# Changing a nanobody against a Mesomycoplasma hyorhinis protein

The target is a helix-turn-helix domain-containing protein from Mesomycoplasma hyorhinis.

Target sequence: MKYSLEFKLECVKKYKKGIEIKKPDFAKTSQKNFLNQVNFWEKIYDKLGVEGLKKKPRNKKWTINQRLNIVKRFLAVEPIVKISLENNLNPSQISFWAKKYLESGISGLELNKGRPIMK

Starting nanobody, numbered sequentially like the target: QVQLVESGGGVVQPGRSLRLSCAASGSISSIYIMGWYRQAPGKQRELVASILVSSGSLNYADSVKGRFTISRDNSKNTMYLQMNSLKPEDTAVYYCYALIEEEIGPGGTLLGYYWGQGTQVTVSS

Here is the predicted structure of the unmutated complex.
């Protein structure tokens, strides 16, 4: 989706206050699905703050060793936002690599796909 | 929302045993790690024991090896810490923690750490 950070933050603010939020005219989704998206942004914001809603570059190549080092920091319970800021890397990508590593070990870090899709 | 609830703490004499429990509840898709940290007065929180759920691999702090046993009920989102041969040095607030994939919206999940409120364990004569 191509919503700006400022728009997402405004939606989250209104959603928390129970203020009516209308989908923008350019959105092709239904009003109901748009509100589901805002609810998702609110939950992301509650867990990750502003960093969870920011769009970061996704096409940088990461070596398996770089991915492993990032995953090990996350698994040592370093705050995901700290890792995200230091590496200019979406928190969702860190979570995705961690999940694959926990499921399949190093072979799970050989994936060609980017971060998980956020709705 | 996901919650972790500990129980089983208390006051015991040295050499005795306690069993801690931690139950996870809420919109849980998957649990990847469960474990225990502890924090003694004036000290930093330290890892006690953990389970990597996928492999069943166990990790223990050196200070508790051979005395503490971590286990998990596969049919429930519940974890246990059996603490035997307790020493005054084991006195701390014990926190369960877990790495959980939470269901947070239509078709969406988020992987994150969750912590219990803590349960006091005091070992004194």

All structures and binding changes here were computed by a model, and none was measured.

## G107A/G108R

The first mutant replaced two CDR3 glycines: G107 had no lasting target contact, and G108 grazed the target's F40. Predicted binding went down. Neither new side chain settled on the target, and the binder's Y32 stopped packing on the target's E103. The loop may have needed glycine's flexibility, and the starting design remained the parent sequence.

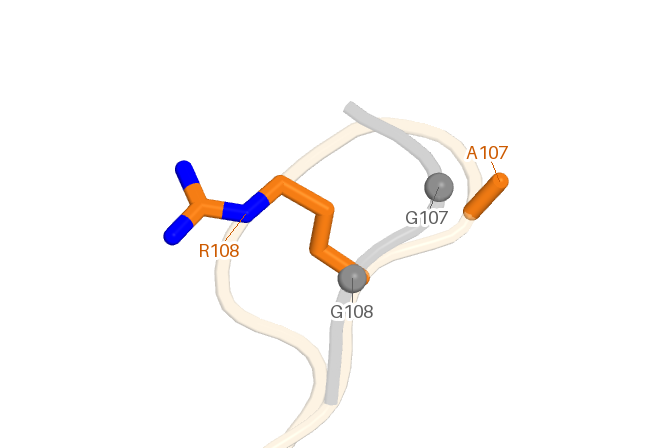
G107A/G108R, with the old binder overlaid on the new pose and no target residue near enough to draw (old side chains gray, new ones orange, target residues blue in all close-ups). Each close-up shows one of several predicted models, with close polar atoms joined by dashes; the text goes by what most predictions agree on, which may be fewer bonds.

## L99Y/G108R

This mutant paired G108R with a change to L99, a CDR3 residue resting on the target's F74. Predicted affinity fell sharply. The model found no convincing placement for the binder. Tyrosine may have been too bulky beside F74, though the arginine could also have contributed.

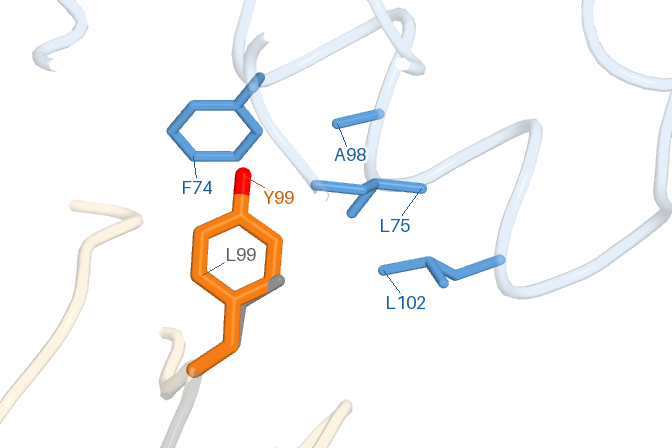
L99Y, overlaid on the earlier pose beside target residues F74, L75, A98 and L102.

## S30R/G105S

Neither the binder's S30, in CDR1, nor its G105, in CDR3, touched the target consistently. With both changes, the binder was predicted to outbind the parent sequence. R30 formed a salt bridge with the target's E103 and S105 packed on its F40, while Y32 stopped packing on E103 and P106 loosened from the target's N36. The new contacts probably outweighed these losses, and this mutant became the parent sequence.

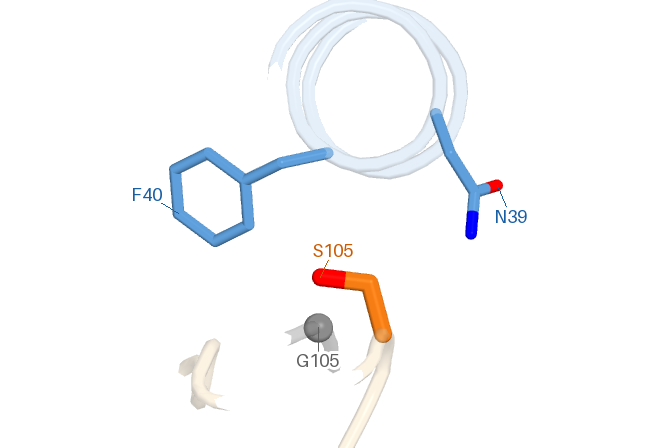
G105S beside target residues N39 and F40.

## P106I/L111E

In CDR3, P106 brushed the target's N36 and N39, while L111 lay against its F74, S95 and K99. The modelled association was much weaker than the parent's, and no reliable pose emerged. Putting a charge against an aromatic ring was probably costly, and removing proline may have unsettled the loop.

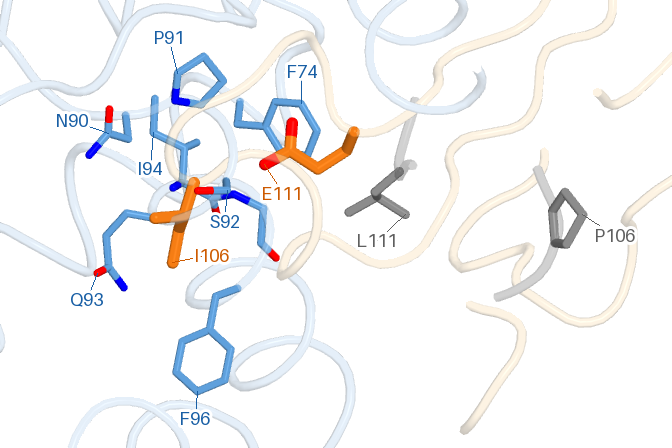
P106I/L111E, overlaid on the earlier pose near target residues F74 and N90 through F96.

## Y97K/Y113A

The binder's Y97 grazed the target's V77. Y113, also in CDR3, packed on the target's F74 and V77 and hydrogen-bonded to the backbone of F74 and L75. The mutant was predicted to be a severely compromised binder. K97 packed on V77, but A113 only skimmed it, and the binder's S54 lost its hydrogen bond to the target's L102. Losing both ring and donor at 113 was a likely cause.

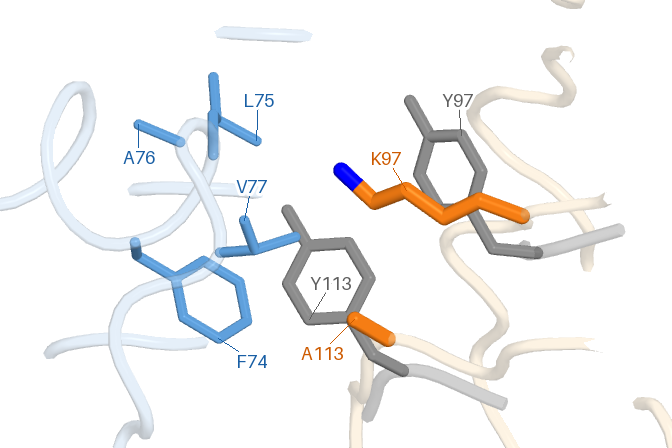
Y97K/Y113A beside target residues F74, L75, A76 and V77.

## I104E/Y113L

Here Y113 changed along with I104, which sat against the target's F40, K43 and I44. The resulting complex was predicted to be far less stable. The binder shifted, leaving E104 loosely near the target's K23 and K28 through Q31. L113 still packed on V77 and made a backbone hydrogen bond to the target's K32, but the salt bridge from binder E102 to target K47 broke. Glutamate probably suited the greasy F40/I44 surface poorly.

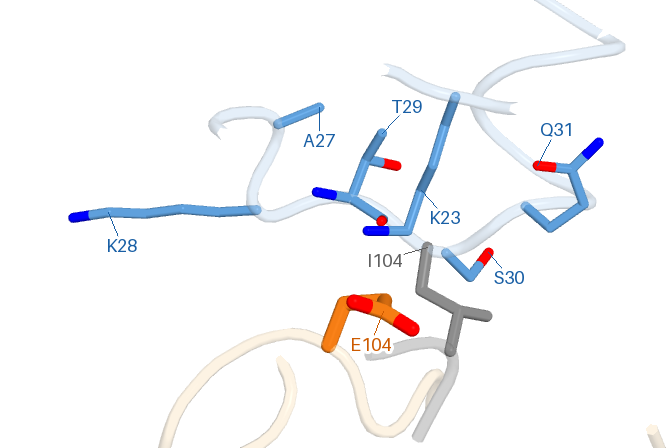
I104E, with the old binder overlaid on the new pose, near target residues K23 and A27 through Q31.

## Y32S/P106T

CDR1's Y32 packed on the target's K99 and L102 and hydrogen-bonded to its E103, whereas P106 made only glancing contact. Predicted binding dropped steeply, and the model could not place the binder with confidence. Serine was probably too short to cover that patch, though losing the proline may also have mattered.

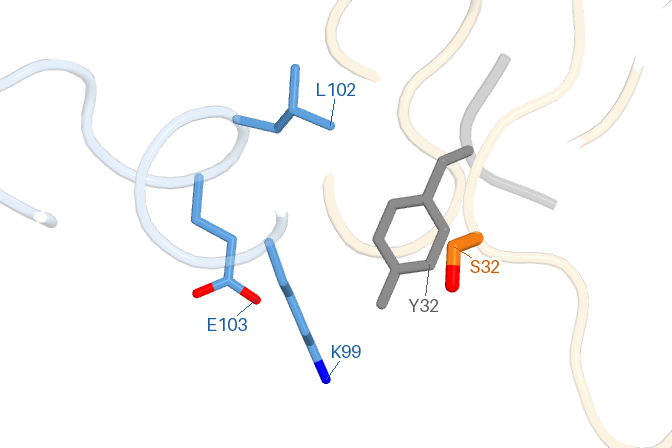
Y32S beside target residues K99, L102 and E103.

## E101Y/L110M

In CDR3, E101 formed a salt bridge with the target's K99, and L110 packed on its I44 and K47. Computed affinity fell a long way. Neither replacement held a contact. Y113 gained packing on the target's L75, but I104, S105 and L111 each lost some of theirs. Removing a charge pair and a fitted leucine together seemed to loosen much of the loop.

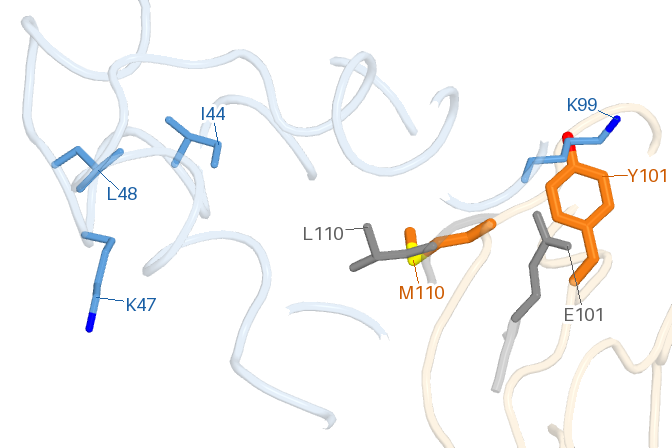
E101Y/L110M beside target residues I44, K47, L48 and K99.

## P106S/Y113F

This mutant replaced the lightly engaged P106 and removed the hydroxyl from Y113, which bonded to the target's backbone. It was predicted to underperform the parent sequence. F113 packed on the target's F74, L75 and V77, but without hydrogen bonds, and S106 had no stable contact. The binder moved, breaking the E102 salt bridge and pulling I104 off the target's F40 and K43. Either the missing donor or a floppier loop could have been responsible.

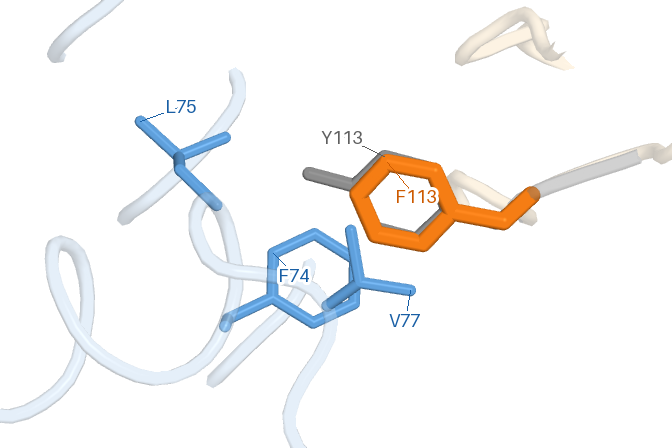
Y113F, with the old binder overlaid on the new pose, beside target residues F74, L75 and V77.

## S54L/Y113H

S54, in CDR2, hydrogen-bonded to the backbone of the target's L102, and Y113 to that of F74 and L75. The mutant's modelled grip was stronger than the parent's. L54 traded its hydrogen bond for packing on the target's E103. H113 kept the bond to F74 and the packing on F74 and V77, and the binder's Y97 settled on V77 too.

Unlike alanine, leucine or phenylalanine, histidine offers both a ring and a donor, which may explain why it fitted. The credit could not be divided between the two changes, and both were carried into the new parent sequence.

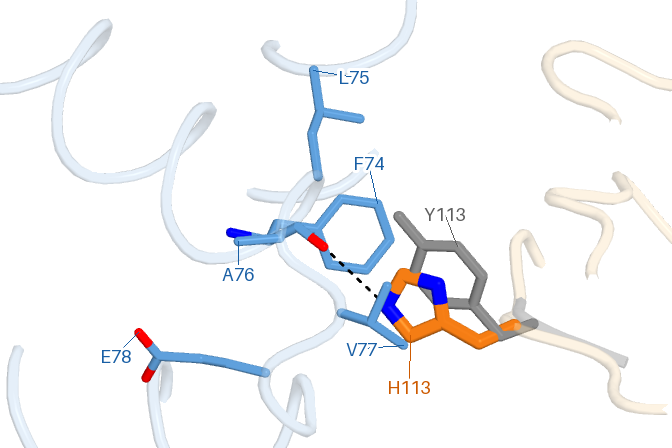
Y113H beside target residues F74 through E78.

## P106A/L110A

P106 now just brushed the target's N39, while L110 packed on its I44, K47 and L48. The mutant behaved as a poorer binder in the prediction. Neither alanine held a contact, and the pose shifted, again costing the E102 salt bridge and some I104 packing. P106S/Y113F had shown the same losses, hinting that proline helped shape the loop, although trimming L110 also removed hydrophobic contact.

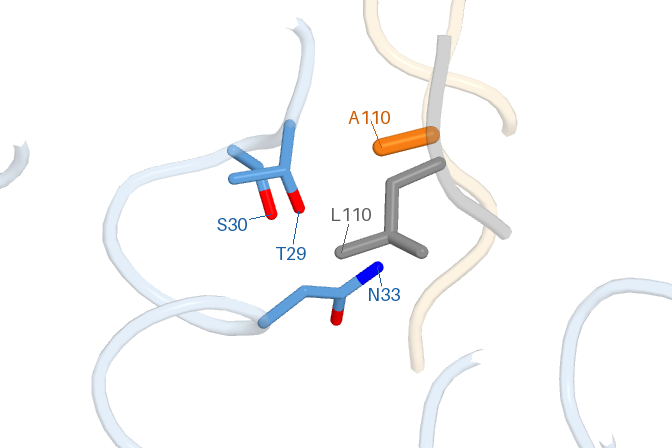
L110A, with the old binder overlaid on the new pose, near target residues T29, S30 and N33.

## L52V/L111W

CDR2's L52 grazed the target's L102, and L111 packed on its F74 and S95. After these changes, the modelled complex was much less stable. V52 packed on L102, and W111 extended its reach to the target's K99 and L102. However, the binder shifted: Y32 left the target's K99, I104 left F40, and the E102 salt bridge broke. Tryptophan's bulk may have displaced the neighbouring contacts.

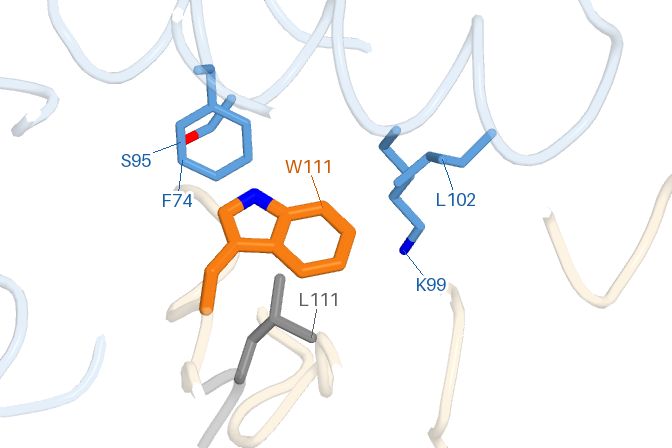
L111W, with the old binder overlaid on the new pose, beside target residues F74, S95, K99 and L102.

## L52I/G112V

L52, at the edge of the target's L102, changed together with G112, a CDR3 residue with no lasting contact. Predicted binding stayed about the same. I52 packed on L102, while V112 remained unengaged. The binder's T109, L110 and L111 gained contacts with the target's K99, P91 and S95, respectively, but I104 and L110 left its I44. These apparently cancelled out, and the parent sequence was kept.

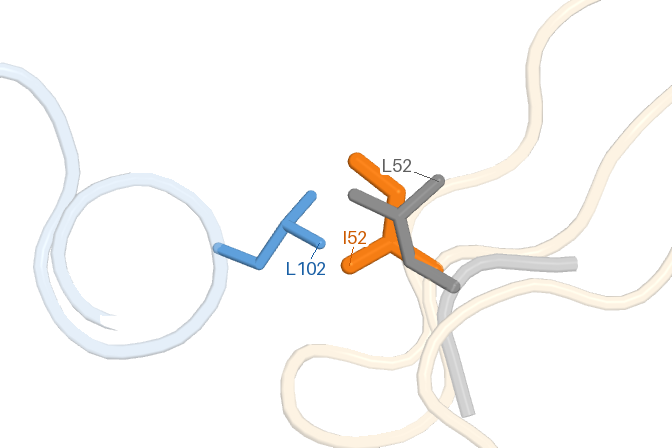
L52I beside target residue L102.

## L52I/G108Y

L52I was next paired with a change to G108, which skimmed the target's F40. Predicted affinity was essentially preserved. I52 made no consistent contact this time. Y108 packed on the target's F40 and I44, and L111 gained contacts with its S95, A98 and K99. Yet I104 lost F40 and I44, and L110 lost I44, so tyrosine seemed to take over surface that was already covered.

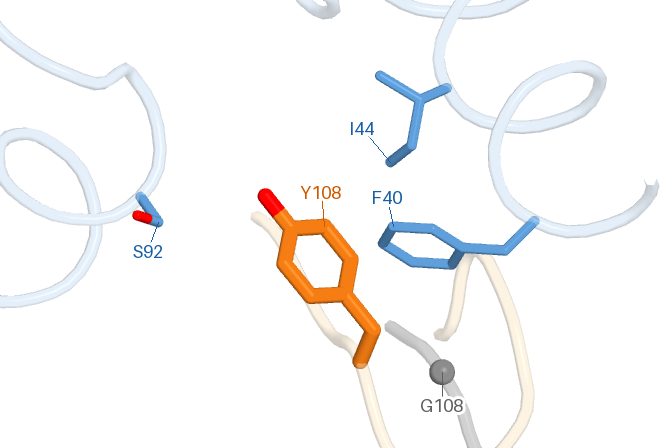
G108Y beside target residues F40, I44 and S92.

## S29G/G108Y

This mutant combined G108Y with a change to S29, a CDR1 residue without a regular target contact. It was expected to track the parent sequence closely. G29 stayed unengaged, while Y108 packed on the target's F40, I44, S92 and M118. L110 and L111 gained contacts around the target's S92 to A98, but I104 left F40 and L110 left I44 and K47, suggesting another even trade.

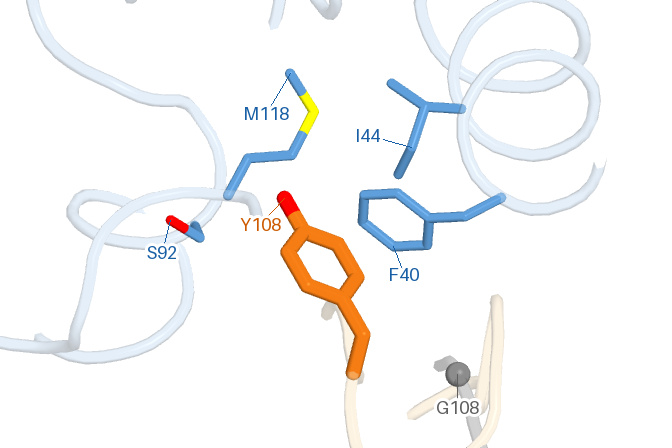
G108Y beside target residues F40, I44, S92 and M118.

## G56S/G108Y

Here G108Y accompanied a change to G56, a CDR2 residue with no stable hold on the target. Modelled binding was about as strong as the parent's. S56 added no contact, and Y108 packed on the target's F40, I44 and S92. Again L111 gained contacts while I104 and L110 gave up I44, probably offsetting any benefit. None of the G108Y mutants was carried forward.

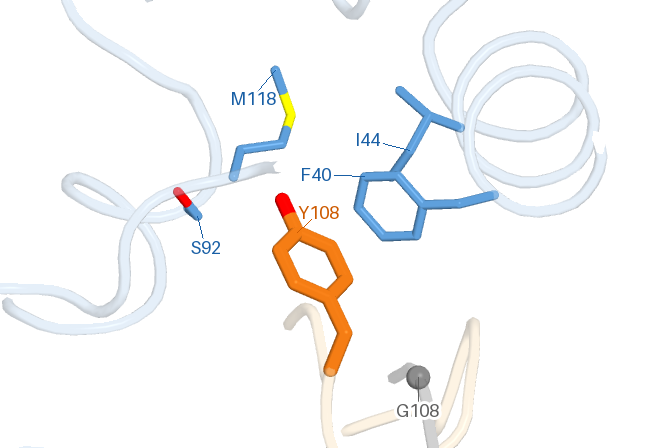
G108Y with target residues F40, I44, S92 and M118.

## What this target wants from a binder

The best design carried S30R/S54L/G105S/Y113H. It was predicted to bind far better than the starting nanobody, with moderate confidence in the modelled interface.

Final sequence: QVQLVESGGGVVQPGRSLRLSCAASGSISRIYIMGWYRQAPGKQRELVASILVLSGSLNYADSVKGRFTISRDNSKNTMYLQMNSLKPEDTAVYYCYALIEEEISPGGTLLGHYWGQGTQVTVSS

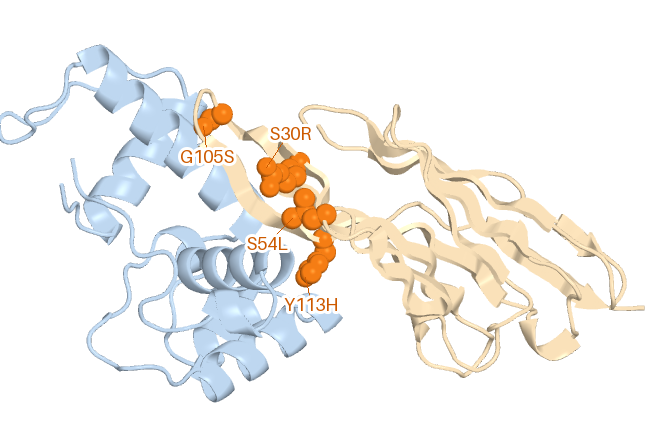
The final complex, with the target pale blue, the binder pale orange and side chains that differ from the start as orange spheres.

Changes always came in pairs, so preferences at single positions are inferences. The predictions favor aliphatic side chains in CDR3: I104 and L110 on the target's surface around F40, I44 and L48, and L99 and L111 against its F74. At binder position 113, they favor a ring that can also hydrogen-bond to the F74 backbone.

Around the target's K99, L102 and E103, the favored design packs Y32 and L54. It also pairs charges: binder R30 with target E103, E101 with K99, and E102 with K47. A small serine at 105 adds contact with the target's F40.

The predictions argue against acids at binder positions 104 and 111, large aromatics at 99 and 111, arginine at 108, shrinking Y32 or L110, and replacing E101 or P106. Extra contacts brought no predicted gain when they displaced existing ones.